Mutating a minibinder against an archaeal ADP-ribose pyrophosphatase

The binder covers a patch of beta strands on an archaeal ADP-ribose pyrophosphatase, along with the start of a helix and nearby loops, including the target's N-terminus. It is a 78-residue minibinder that faces this surface with its second and third helices.

Target sequence: MRPFACDMILVENGKILLVKRGREPFKGEWAVPGGRIEDNETAEECAKREMKEETGLDVEPITFTGLYSDPNRDPRGIIVAAFLVKRTGGEVRAGDDADEARWFELHNLPKLCTDHGRIVRDAIRHLQ

Starting binder sequence: LPTHISKKDFSKYVNLVKQILEERSGMKIDEKDLEKFLNKFRFPLAQAVGNPELAQEILEQFADIFIEEVEEAEAEAQ

Modelled complex:
């Protein structure tokens, strides 16, 4: 079975929280915070756990924004479930697997790995 | 948007995905395996309650993904 991951889009004050990847693949590239869904957890549980691990933030998913299953989107074959989330606590810090967590203005995003640019654009449409 | 899906609504979606899979593949699908798979995505399914277009899209995507898994498993068994 192809692996499943969750990606979390957190937008506050016109900025999105991104992480700079600290490991291959895509080391040094900016990405939406995310991680693989474990066998014993739901996608929602994964979103909360991975956001805390990668950014220090406690979050709640508020909107499912899409499923991204193109076999060529990620060389690892990963399928992504993407969520808009809101912060419920914590303070931003980079996790063990990321070199940095940083807020970016939505109109001035860095280049993102894989199809994360599309994932962000799709998610933002839900905010209007 | 809803963030929780009732047991009744979840079972309804499992049955709908099962119907799609059996119609497209011609095979009988194990409901327990499908339930285990779909249980990971309760939040997306909760958001589909009351939104027929979103529900149709999500259920078809899950069916497509799950049928690839079943077809791969059968190919390996041969």
């Amino acid at each position: 079975m192809r692996p499943f991951a969750c990606d979390m889009i957190l937008v506050e004050n016109g900025k999105i929280l991104l992480v700079k990847r600290g490991r291959e693949p895509f080391k040094g590239e900016w990405a939406v915070p995310g991680g693989r869904i474990e066998d014993n957890e739901t996608a929602e549980e994964c979103a909360k756990r991975e956001m805390k691990e990668e950014t220090g933030l406690d979050v709640e998913p508020i909107t499912f924004t899409g499923l991204y299953s193109d076999p060529n989107r990620d060389p690892r074959g990963i399928i992504v479930a993407a969520f808009l989330v809101k912060r419920t606590g914590g303070e931003v810090r980079a996790g063990d697997d990321a070199d940095e967590a940083r807020w970016f203005e939505l109109h001035n995003l860095p280049k993102l790995c894989t199809d994360h640019g599309r994932i962000v654009r799709d998610a933002i449409r839900h905010l209007q | 948007l809803p963030t929780h899906i009732s047991k009744k609504d979840f079972s309804k979606y499992v049955n709908l995905v099962k119907q799609i899979l059996e119609e497209r593949s011609g095979m009988k699908i194990d409901e327990k395996d499908l339930e285990k798979f779909l249980n990971k995505f309760r939040f997306p399914l909760a958001q589909a309650v009351g939104n027929p277009e979103l529900a149709q899209e999500i259920l078809e995507q899950f069916a497509d993904i799950f049928i690839e898994e079943v077809e791969e498993a059968e190919a390996e068994a041969q």

Every structure and binding outcome here is computed, not measured. Each step mutates the parent, meaning the best design so far, and is compared with it.

1. Is I58L an upgrade? Yes, a predicted upgrade, and it is carried forward. In the binder's third helix, Ile58 rests against target Phe64, while Leu58 also reaches target Leu67. Branching farther from the backbone may suit this hydrophobic patch better.

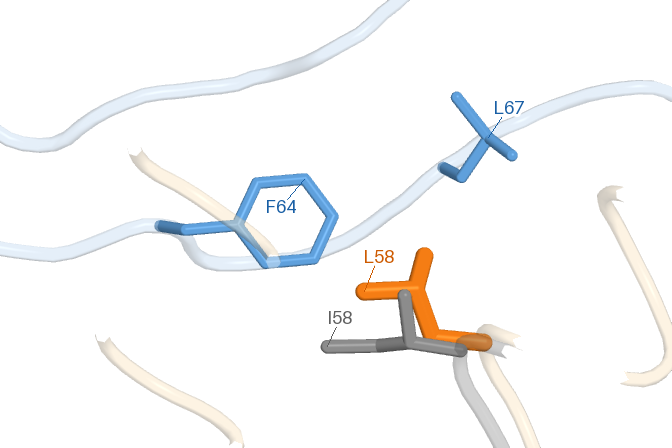
I58L beside target Phe64 and Leu67, with the old side chain gray, the new one orange and target residues blue. In every panel, a dashed line is a polar contact in that particular model; the text goes by what most predictions agree on, which may be fewer bonds.

2. How would binding shift with E69Q+E72I? It is predicted to strengthen, and both mutations stay. Gln69 keeps the glutamate's contact with target Met1, adds target Arg2 and hydrogen-bonds to that residue's backbone. Ile72 also meets Arg2, whereas Glu72 has no steady partner. Binder Glu68 gains a salt bridge to Arg2, though Leu58 loses target Leu67. A better hold on the N-terminus plausibly explains the pair's gain.

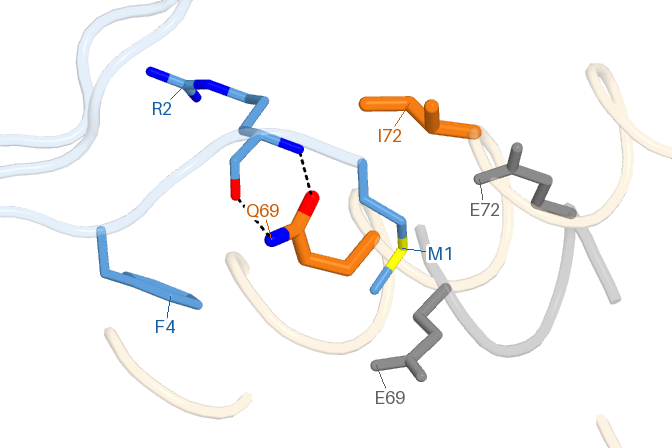
E69Q+E72I beside target Met1, Arg2 and Phe4.

3. Verdict on S11Q? Neutral in the prediction, so the parent stands. Neither serine nor glutamine at this first-helix position makes lasting contact with the target.

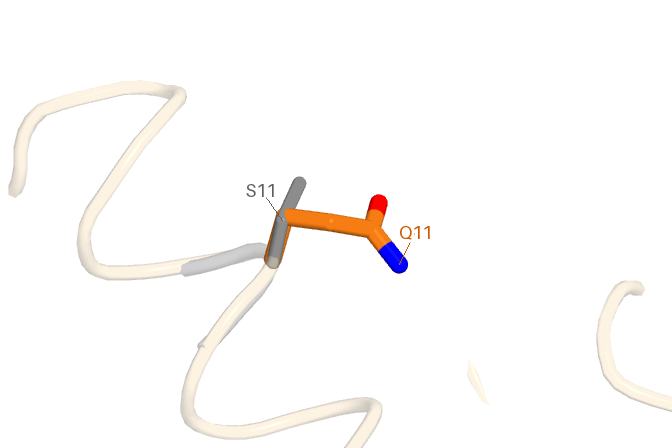
S11Q, with no target residue near enough to draw.

4. Does L21A+K40I+A48V make the binder less effective? No, it is predicted to bind more effectively, and all three are kept. Lys40 hydrogen-bonds to the backbone of target Glu38 and Asp39. Ile40 instead lies against target Ile37 and Thr42, preserving a backbone-to-backbone bond with Ala43. Binder positions 21 and 48 have no steady target contact before or after, but no single mutation can take the credit.

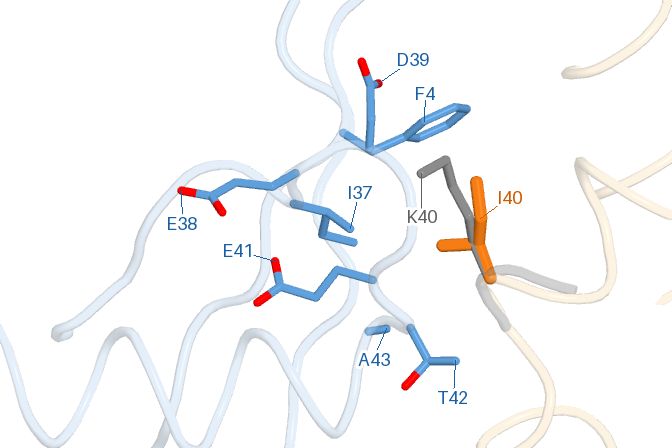
K40I beside target Ile37, Glu38, Asp39, Thr42 and Ala43.

5. Is I65N good or bad for binding? Bad, as modelled. Ile65 nestles among target Phe4, Leu67, Ser69 and Ile79, while Asn65 only grazes the last three. A polar amide seems a poor filling for this largely greasy site.

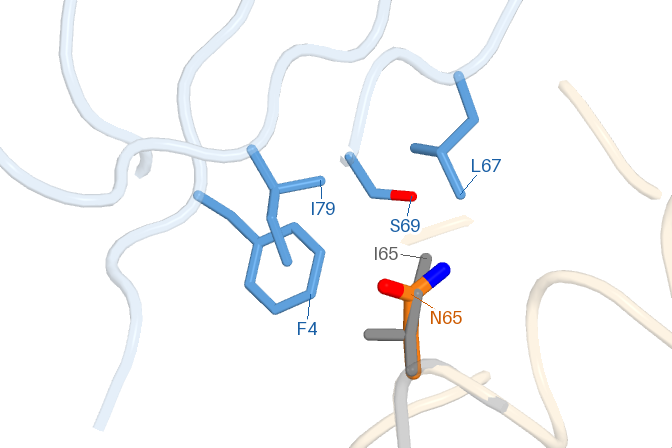
I65N among target Phe4, Leu67, Ser69 and Ile79.

6. Does F43M+I65N leave binding intact? No, it impairs predicted binding. Met43 retains most of the phenylalanine's neighbours but loses target Phe64, and Asn65 again makes only glancing contact. Because I65N is unfavorable alone, the methionine's own effect is unclear.

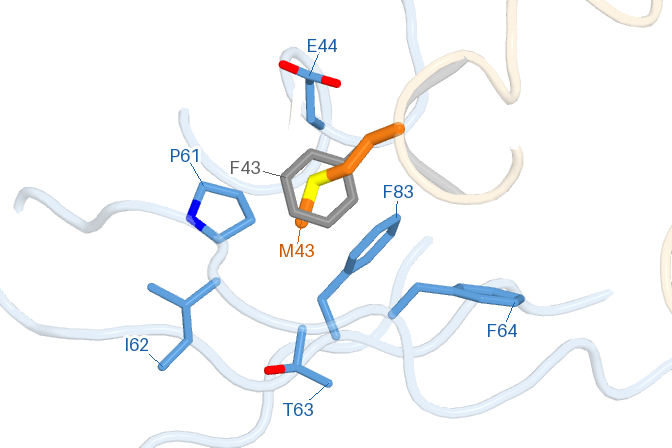
F43M among target Glu44, Pro61, Ile62, Thr63, Phe64 and Phe83.

7. Is L1N+I65H an upgrade? No, a large predicted downgrade. Asn1 hydrogen-bonds to target Thr63, which Leu1 merely brushes. His65 keeps target Phe4 and Ile79 but loses Leu67 and Ser69. Binder Gln61 also loses its bond to the Leu67 backbone, and binder Glu68 its salt bridge. The polar ring may unsettle the third helix's fit.

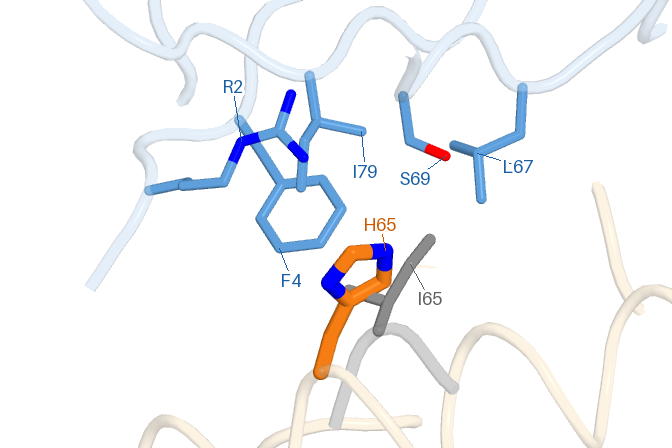
I65H with target Arg2, Phe4, Leu67, Ser69 and Ile79.

8. How would binding shift with P44L+Q47M? It is expected to weaken sharply. Leu44 touches target Phe64 and Phe83, as the proline does. Met47 stays against target Thr63 and Phe64 but lacks the amide through which Gln47 bonds to the Phe64 backbone. Binder Phe43 also loses target Ile62 and Thr63. Either the missing bond or a reshaped second helix could be responsible.

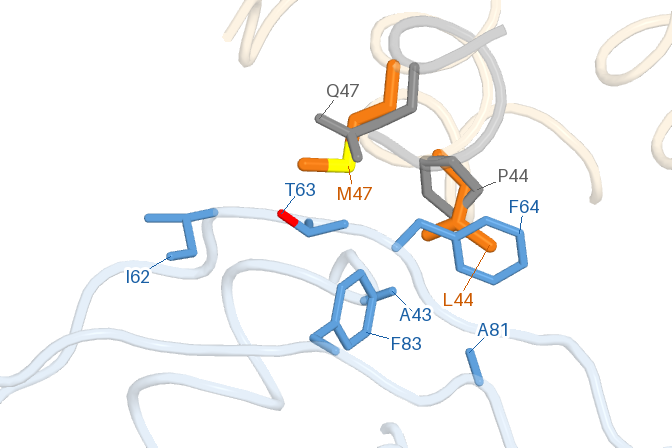
P44L+Q47M near target Ile62, Thr63, Phe64 and Phe83.

9. Verdict on Q47F+L58N? Strongly detrimental to computed binding. Phe47 still lies on target Thr63 and Phe64 but cannot make the glutamine's hydrogen bond, and Asn58 hardly reaches Phe64, which Leu58 leans on. Losing both polar and hydrophobic contact with one target residue probably adds up.

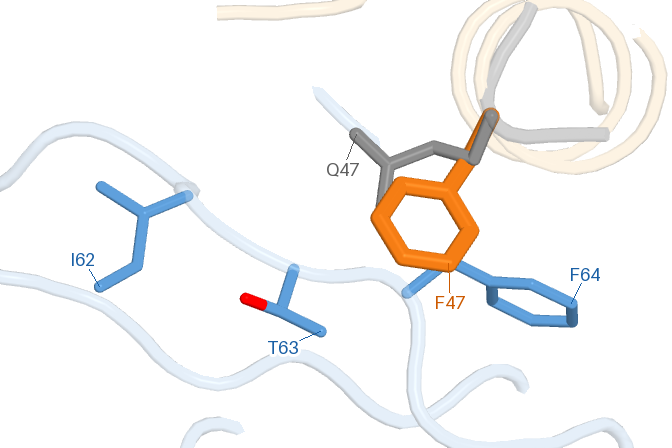
Q47F beside target Ile62, Thr63 and Phe64.

10. Does Q47W+A73F make the binder less effective? Yes, far less, by prediction. Phe73 touches target Met1, as the alanine does. Trp47 keeps target Thr63 and Phe64 but forfeits the backbone bond. That recurring loss suggests Gln47 matters, although each replacement comes with another mutation.

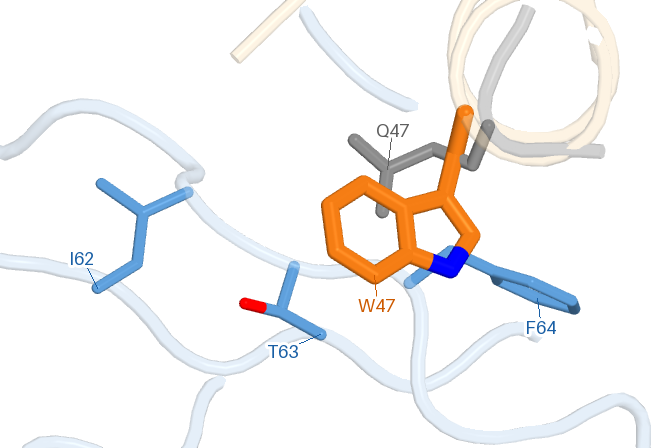
Q47W beside target Ile62, Thr63 and Phe64.

11. Is F41Y good or bad for binding? Neither, as predicted, and the parent is unchanged. Phe41 contacts target Phe4, Ala43 and Ala81, and Tyr41 keeps the two alanines. Phe4 also loses binder Ile65 but gains binder Ile40. The site appears to accommodate a hydroxyl on the ring.

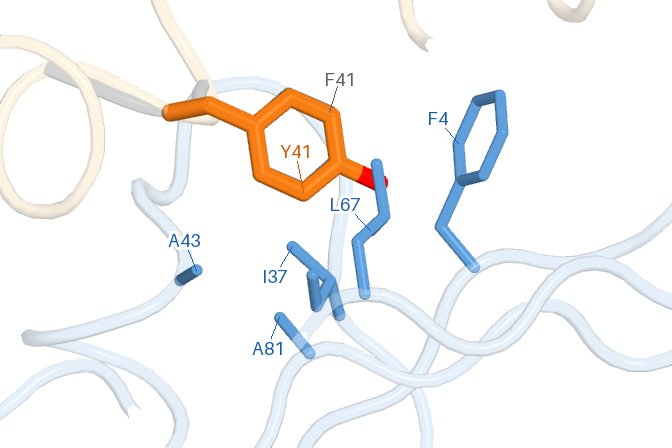
F41Y near target Phe4, Ala43 and Ala81.

12. Does F41D+P44R+Q69I leave binding intact? No, predicted binding is severely impaired. The variant cannot be placed reliably on the target, so its contacts are unknown. In the parent, Phe41 and Pro44 cover nonpolar target residues, including Phe4, Ala81 and Phe83, where burying charges would likely be costly. Isoleucine also lacks the amide of Gln69.

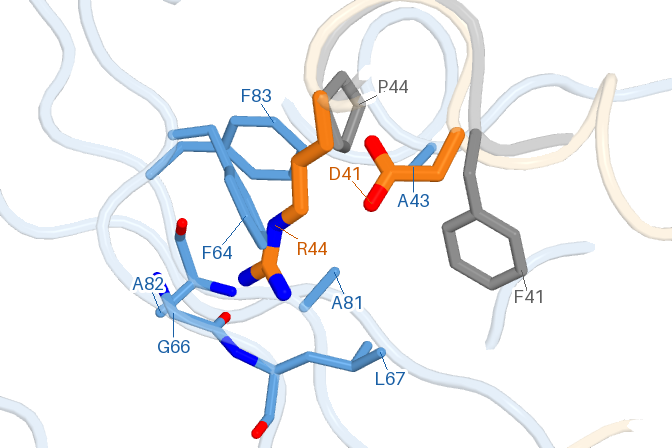
F41D+P44R laid onto the parent's pose, near target Ala43, Phe64, Ala81 and Phe83.

13. Is F41M+E76L an upgrade? No, a computed downgrade. Met41 holds target Phe4 and Ala81 but loses Ala43. Glu76 hydrogen-bonds to the backbone of target Met1, a residue that Leu76 only skims and binder Ala73 now loses. The missing ring, the looser N-terminus or both may account for the decline.

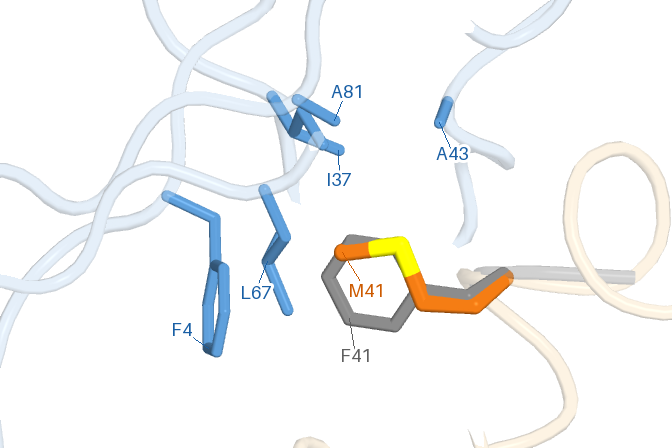
F41M near target Phe4, Ala43 and Ala81.

14. How would binding shift with F37Y+F41L+I72F? It is predicted to weaken greatly. Tyr37 stays on target Phe4, but Leu41 trades the phenylalanine's partners for target Leu67. Phe72 has no steady contact, whereas Ile72 covers target Met1 and Arg2. Hydrophobicity without the matching shape appears insufficient, though the effects cannot be separated.

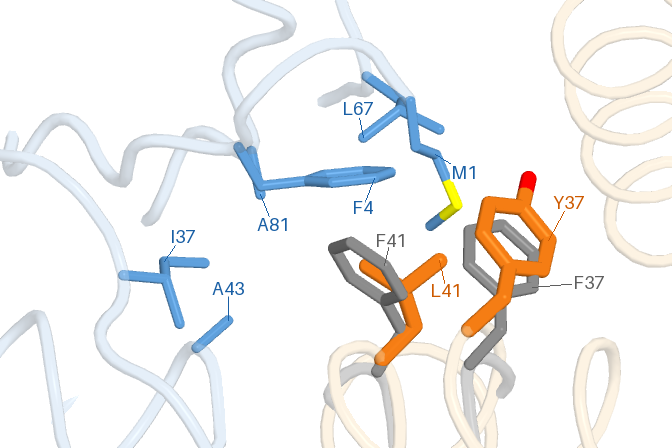
F37Y+F41L near target Met1, Phe4, Ala43, Leu67 and Ala81.

15. Verdict on I65L+Q69D? Detrimental, as modelled. Leu65 keeps the isoleucine's partners except target Leu67. Gln69 touches target Met1, Arg2 and Phe4 and bonds to the Arg2 backbone, while the shorter Asp69 retains only Met1. Binder Ile72 loses Arg2 and Ala73 loses Met1, so a slacker N-terminal hold may contribute.

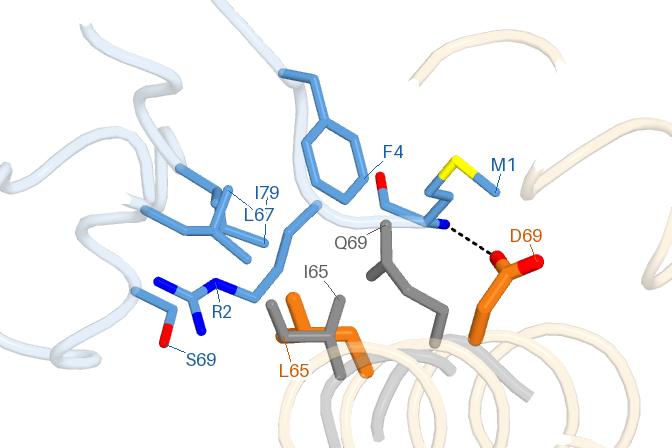
I65L+Q69D with target Met1, Arg2, Phe4, Leu67 and Ile79.

16. Does S11Q+I40K make the binder less effective? No, predicted binding is about equal, and the parent remains. Position 11 still lacks a steady partner. Lys40 exchanges contact with target Ile37 and Thr42 for bonds to the backbone of Glu38, Asp39 and Glu41. This loop seems to accept either chemistry, so the contacts at position 40 do not explain the gain in step 4.

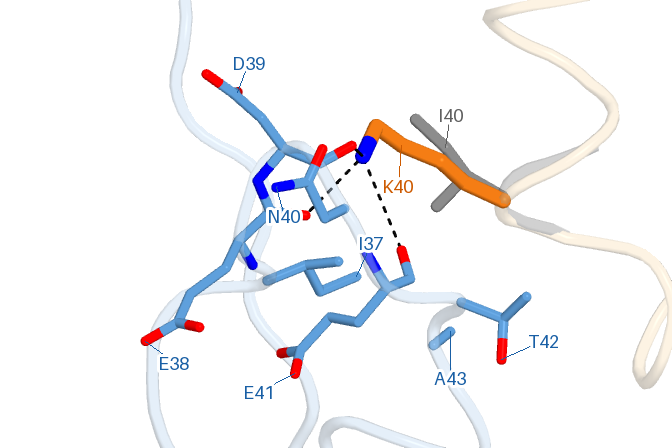
I40K along target residues Ile37 through Ala43.

17. Is Q69I good or bad for binding? Bad, according to the prediction. Ile69 keeps only target Phe4, giving up Met1, Arg2 and the backbone bond. Binder Ile72 loses Arg2, while Ala73 and Glu76 lose their links to Met1. This lone mutation suggests that Gln69 positions the target's N-terminus for its neighbours.

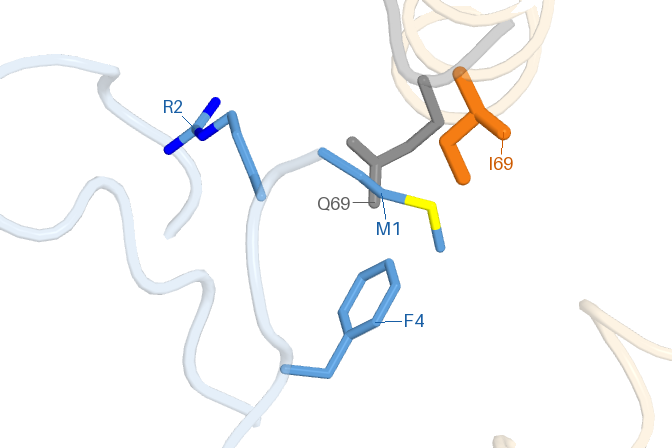
Q69I beside target Met1, Arg2 and Phe4.

The best design overall comes from step 4. It carries L21A+K40I+A48V+I58L+E69Q+E72I, has a confidently modelled interface and is predicted to bind far better than the start.

Final binder sequence: LPTHISKKDFSKYVNLVKQIAEERSGMKIDEKDLEKFLNIFRFPLAQVVGNPELAQELLEQFADIFIEQVEIAEAEAQ

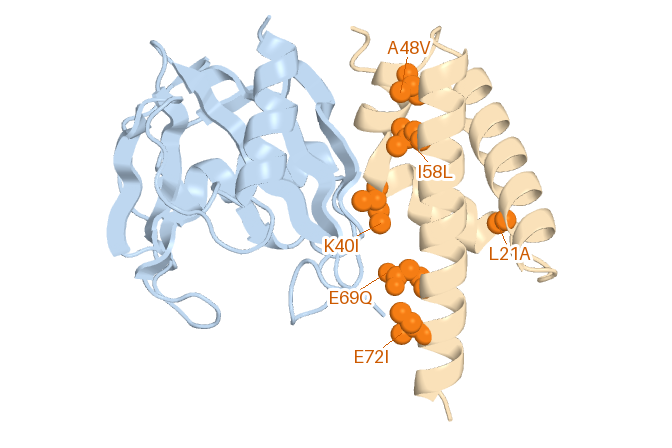
The final complex, with the target pale blue, the binder pale orange and side chains that differ from the start as orange spheres.

Against this target, the predictions favor a closely fitted hydrophobic centre. On the binder, that means phenylalanine or tyrosine at 41, isoleucine at 65 and leucine at 58, with Phe43 and Pro44 covering target Phe64 and Phe83.

Around that centre, they favor side chains that hydrogen-bond to the target's backbone: Gln47 to Phe64, Gln61 to Leu67, Gln69 to Arg2 and Glu76 to Met1. Of these, only Gln69 is tested alone. Binder Glu68 and Ile72 complete the hold on the N-terminus, while position 40 accepts isoleucine or lysine.

The predictions argue against asparagine at 65 and isoleucine at 69. Less directly, because the mutations come in combination, they discourage histidine at 65, nonaromatic residues at 41, replacing Pro44 and trading the amide of Gln47 for hydrophobic bulk.